A methionine on a strand of the target lay between two helices of the binder and met side chains from both. The target was a FAS1 domain of bovine transforming growth factor-beta-induced protein ig-h3, and the binder was a 71-residue minibinder. All structures and effects on binding were computed rather than measured, and may be mistaken.

Target sequence: MGTVMDVLKGDNRFSMLVAAIQSAGLTETLNREGVYTVFAPTNEAFQALPRGELNKLMGNAKELANILKYHVGDEILVSGGIGALVRLKSLQGDKLEVSSKNNVVSVNKEPVAEVDIMATNGVVHAISSVL

Starting binder sequence: MTRKDNLVAVYKQLGMDEEEIEKAELNPSDVKRLIRIAKRRAKKYKKGSKRRRFYIHLRYFLEDLLRKLEQ

The predicted pose of the binder on its target:
Amino acid sequence: MGTVMDVLKGDNRFSMLVAAIQSAGLTETLNREGVYTVFAPTNEAFQALPRGELNKLMGNAKELANILKYHVGDEILVSGGIGALVRLKSLQGDKLEVSSKNNVVSVNKEPVAEVDIMATNGVVHAISSVL
Amino acid sequence: MTRKDNLVAVYKQLGMDEEEIEKAELNPSDVKRLIRIAKRRAKKYKKGSKRRRFYIHLRYFLEDLLRKLEQ
């Protein structure tokens, strides 16, 4: 068991995210000492983007890095720590709205598919759409 | 990820030694002990700090795990 990056690499659901992180030059950032919350889009989440949008996203490393940084919170947030609403600051600078209602966790009103995948430097939550 | 894998990650986050990590088991008494450790660790840090929130969230995860084990 390892960092959030190791968790992502070890799970086939996140292979497109891992490739995106590597292409954007963020691998070292997510392996660095610190505590992170990663809202991790699955391969299905990437494939739900219109084909042209996915190609455009993957073709611009600087823009990709900013989008991926928005998926990463700068402190730990586990599902049990979410009351009605928490605003979590992302590495991109903007805030994520994380909520819990009827034991369903959502980020920016999109349901989280799997919560609390714990890592040595944070937590991963699997999501079904790119934020 | 299994519940055991998540528990091991928490042991590492709390800085437990390798011997203790190898013996990690999904049982209520071990989880209760970890909750006490997380509570104690949180108190070492300033209220409102990221470090304090880190240990508070480990506690929340462990409390949720304990609830599941006792069902």

Binder helix 1 ran along target residues D116 to G122, a stretch that included this methionine, M118, and also reached the target's N-terminus. Binder helix 4 covered target residues D74 to G81. Each mutant was made from, and compared with, the best binder at that point, termed the parent.

The predicted grip of the N6->I mutant on the target loosened sharply. In the parent, N6 of helix 1 hydrogen-bonded to the backbone of target D116 and M118 and rested against M118. The mutant could not be placed reliably on the target. Isoleucine has no side-chain amide, so loss of those hydrogen bonds was a likely cause.

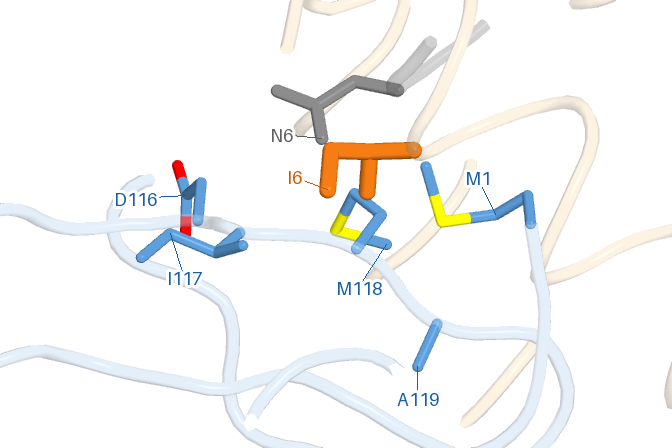
N6->I overlaid on the parent's pose, with the old side chain gray, the new one orange and target residues, including D116, I117 and M118, blue. These views use one predicted model apiece and draw its polar contacts as dashes; the discussion ignores those that don't recur across predictions.

With N6->L, the modelled hold of the binder on the target loosened. Leucine is closer to asparagine in shape, but its side chain is equally unable to hydrogen-bond to the target backbone. No dependable binding geometry emerged, suggesting that a similar shape was not enough.

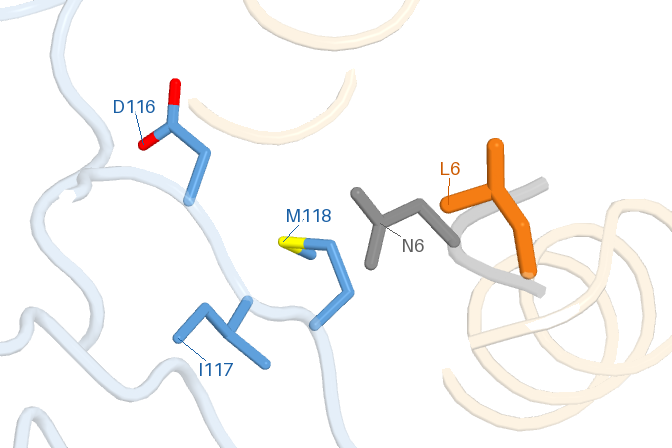
N6->L beside target D116, I117 and M118.

Judged against the parent, D5->W conferred greatly diminished predicted binding. D5 of helix 1 had touched target M1, whereas the mutant's placement was uncertain. The bulk of the indole, the loss of the negative charge, or both may have been responsible.

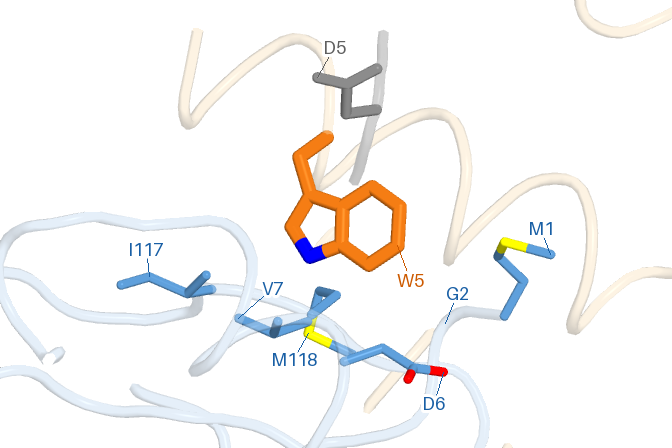
D5->W with target M1, G2, V7 and I117.

The computed grip of the V10->R mutant was much weaker. V10 of helix 1 had made a nonpolar contact with target M118. A long, charged arginine probably fitted poorly beside that methionine, although the mutant complex was too uncertain to show this directly.

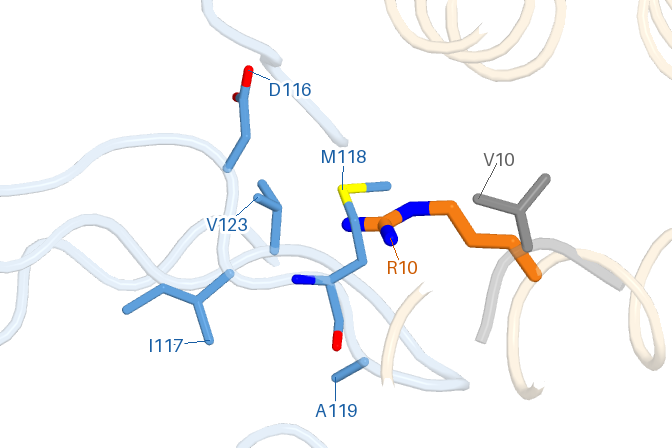
V10->R overlaid on the parent's pose, near target M118, A119 and V123.

With D5->E, the predicted hold on the target was essentially unchanged, and the parent was retained. Glutamate kept the negative charge but, unlike aspartate, made no persistent contact with target M1 or any other target residue. That contact therefore appeared dispensable.

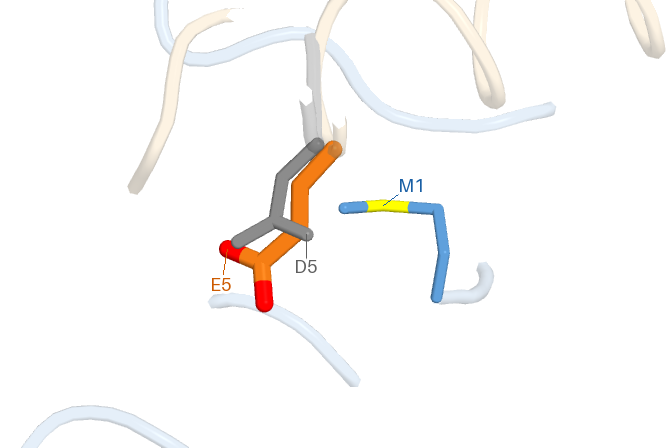
D5->E and target M1.

Relative to the parent, N6->K was predicted to diminish binding. The mutant had no well-defined position on the target. Lysine is polar, but it is longer than asparagine and its side chain can only donate hydrogen bonds, so it probably could not reproduce the fit to the backbone of target D116 and M118.

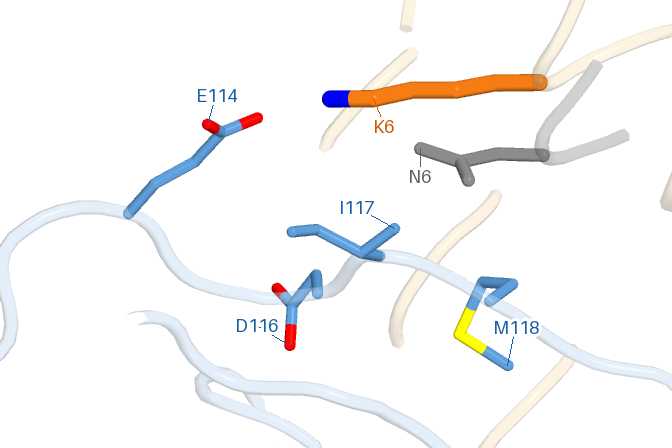
N6->K among target E114, D116, I117 and M118.

The modelled grip of the A9->R mutant loosened markedly. A9 of helix 1 had sat against target M118 and A119, and no trustworthy arrangement was found with arginine in its place. The methyl group presumably allowed a close approach of helix to strand that a long side chain obstructed.

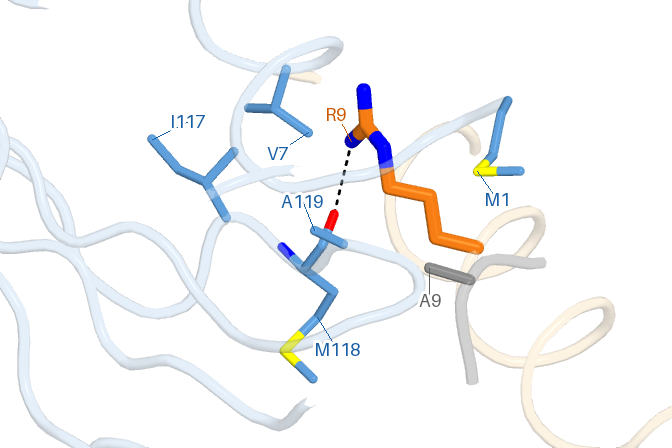
A9->R with target M1, I117, M118 and A119.

With L58->E, the binder's hold was predicted to weaken greatly. L58 of helix 4 had only grazed target I76 and M118, and the mutant's binding mode was unresolved, so direct contacts explained little. A carboxylate may have been costly near those nonpolar residues, or may have disturbed the binder's own packing.

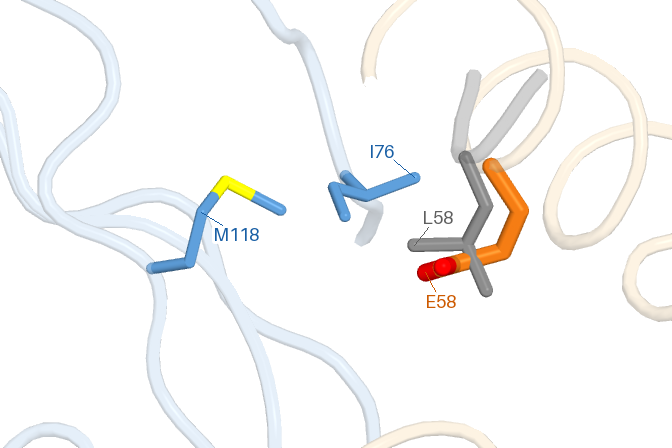
L58->E overlaid on the parent's pose, with target I76 and M118.

Compared with the parent, Y60->H conferred far poorer computed binding. Y60 of helix 4 had lain over target G80 and G81, while the mutant could not be positioned with confidence. Glycines leave the backbone open to a flat ring, and the smaller, more polar imidazole may have covered it less well.

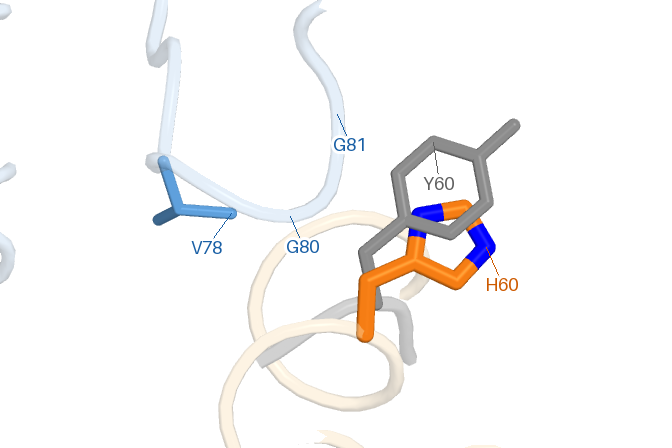
Y60->H beside target V78, G80 and G81.

The predicted grip of the H57->Q mutant tightened substantially, and it became the parent. H57 of helix 4 had contacted target I76, L77, V78 and G81 and hydrogen-bonded to the V78 backbone. Glutamine kept all of this except the G81 contact; elsewhere, binder V10 lost its contact with target M118. No new contact accounted for the gain, but the flexible amide may have met the backbone with better geometry than the rigid ring.

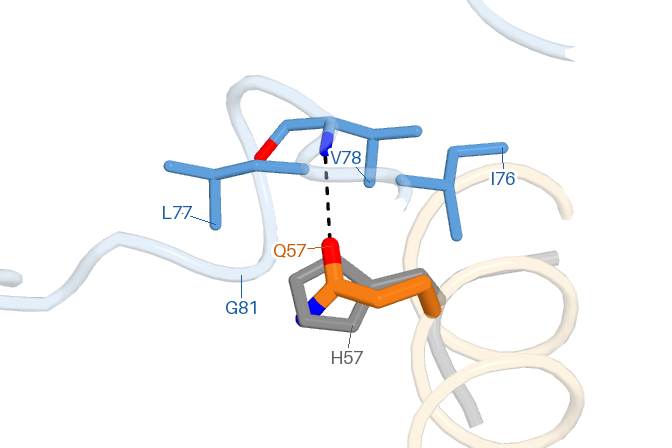
H57->Q with target I76, L77, V78 and G81.

With N6->L, now made in the parent carrying Q57, the modelled hold loosened severely. Leucine lay against target I117 and M118, but the hydrogen bonds to the D116 and M118 backbone were gone. Neither this packing nor a new hydrogen bond from binder K50 to the backbone of target D74 compensated, supporting the inference that position 6 depended on its amide.

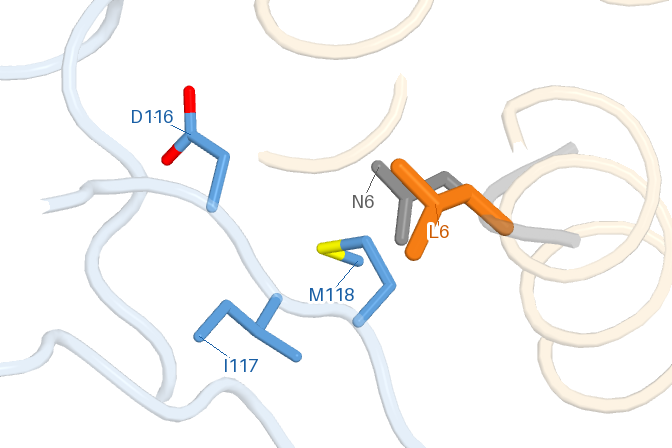
N6->L in the Q57 background, beside target D116, I117 and M118.

Judged against the parent, D5->V conferred diminished predicted binding. Valine touched target M1 as aspartate had, so the contacts did not explain the loss. Since glutamate had been tolerated earlier and tryptophan had not, negative charge or polarity seemed to matter more here than packing.

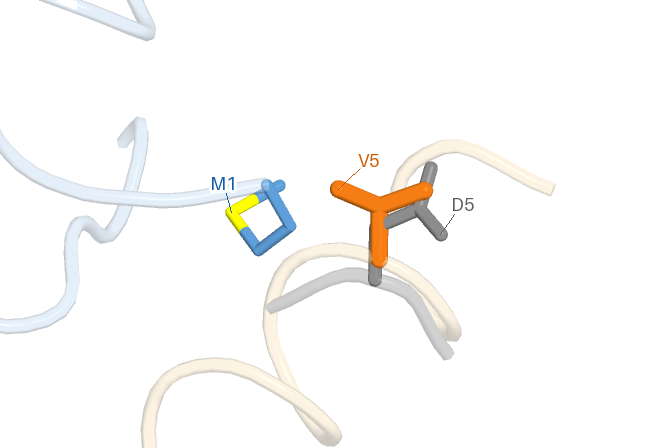
D5->V next to target M1.

The computed grip of the F61->Y mutant neither tightened nor loosened appreciably, and the edit was not kept. Either ring at this helix 4 position contacted target V78, D116 and M118, and the hydroxyl appeared to be accommodated. Binder V10 regained target M118 and binder K50 hydrogen-bonded to the backbone of target D74, without evident benefit.

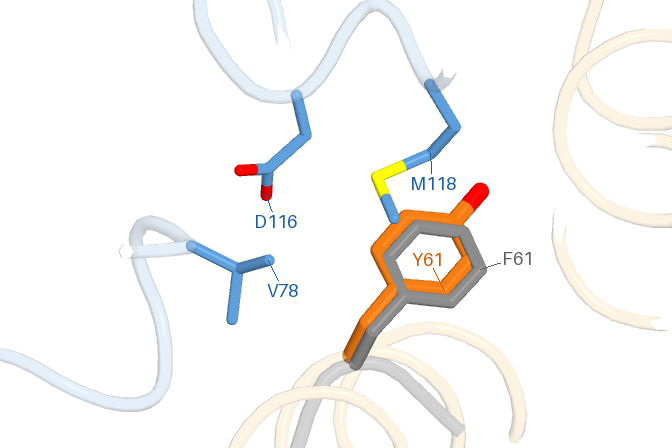
F61->Y with target V78, D116 and M118.

With Q13->M, the predicted hold on the target tightened, and the edit was carried forward alongside H57->Q. Q13 of helix 1 had hydrogen-bonded to the backbone of target A119 and G122 and touched T120. Methionine gave up those bonds, kept T120 and reached target I76, while binder V10 again met target M118. The added nonpolar packing plausibly outweighed hydrogen bonds that water could also supply.

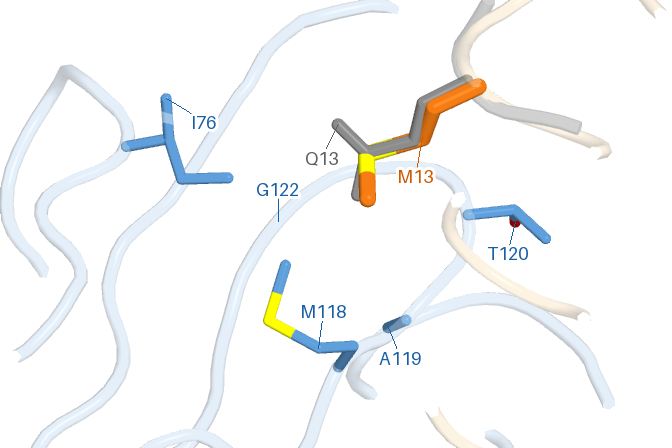
Q13->M among target I76, A119, T120 and G122.

Against this new parent, Y60->D was computed to reduce binding. Aspartate still contacted target G80 and G81, so the partners were the same. As with histidine, a smaller and more polar side chain was probably a poorer cover for the glycines than the tyrosine ring.

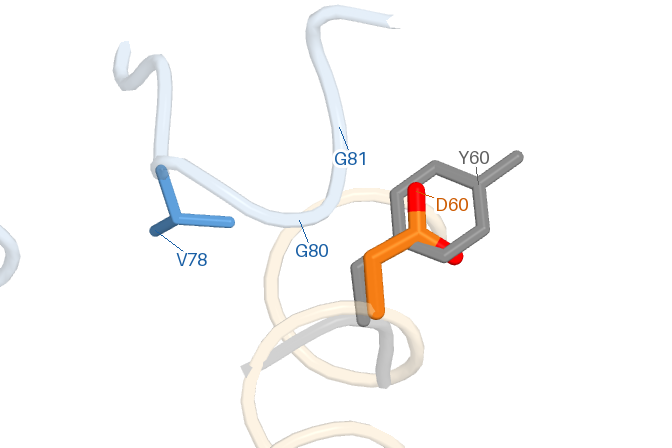
Y60->D beside target V78, G80 and G81.

The modelled grip of the A9->Y mutant slackened greatly. Tyrosine touched target G2 instead of M118 and A119. Binder M1 and D5 both lost target M1, and binder N6 lost its hydrogen bond to the backbone of target D116, although binder F54 gained a contact with target T120. Together with the arginine result, this suggested that bulk at position 9 displaced helix 1.

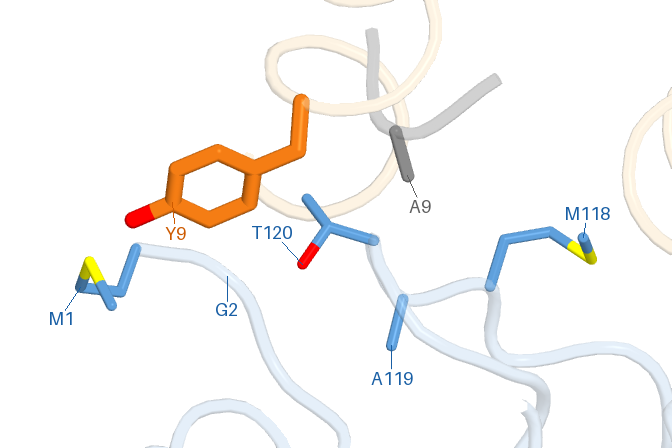
A9->Y with target M1, G2, M118, A119 and T120.

With N27->I, the expected hold of the binder was about the same, and the parent was retained. The position lay in a binder loop where neither asparagine nor isoleucine made lasting contact with the target, consistent with the lack of effect.

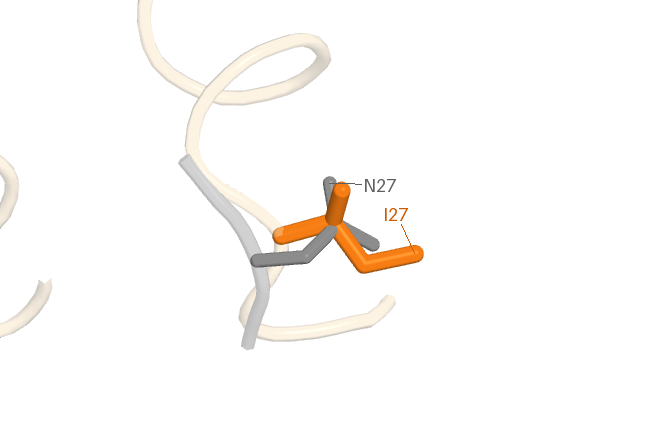
N27->I, with no target residue near enough to be drawn.

The best design overall was H57->Q/Q13->M. It was predicted to bind far better than the starting binder, and its interface was modelled with confidence.

Final binder sequence: MTRKDNLVAVYKMLGMDEEEIEKAELNPSDVKRLIRIAKRRAKKYKKGSKRRRFYIQLRYFLEDLLRKLEQ

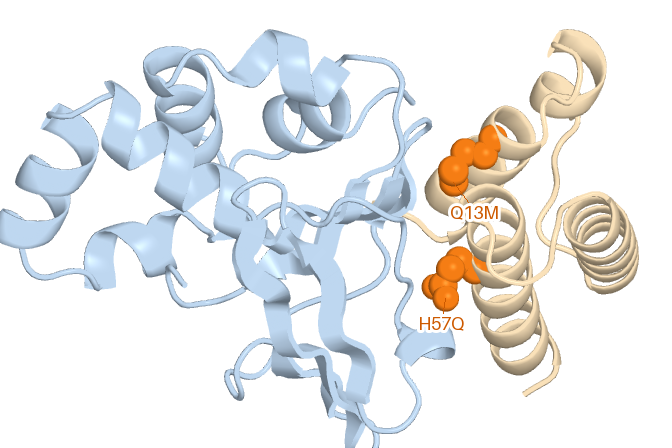
The whole final complex, with the target pale blue, the binder pale orange and the side chains introduced by H57->Q/Q13->M as orange spheres.

Taken together, the predictions favored a binder that met the target backbone with well-placed amides and surrounded them with nonpolar packing. Asparagine at binder position 6 engaged target D116 and M118, and glutamine at 57 engaged target V78. Backbone hydrogen bonds were not always preferred, since position 13 did better with a methionine reaching target I76. Around target M118, the favored binder residues were a small alanine at 9, nonpolar valine at 10 and leucine at 58, and either phenylalanine or tyrosine at 61. Position 60 was best served by tyrosine over the target glycines, and position 5 by an acidic side chain. Binder K50 and R53 formed salt bridges with target D74 and E75, respectively, and binder F54 contacted target V35 and I76, but these positions were never varied.

The changes to avoid, according to the predictions, were replacing the amide at 6, adding bulk at 9, introducing arginine at 10 or glutamate at 58, making 5 hydrophobic, and exchanging the tyrosine at 60 for a smaller polar residue.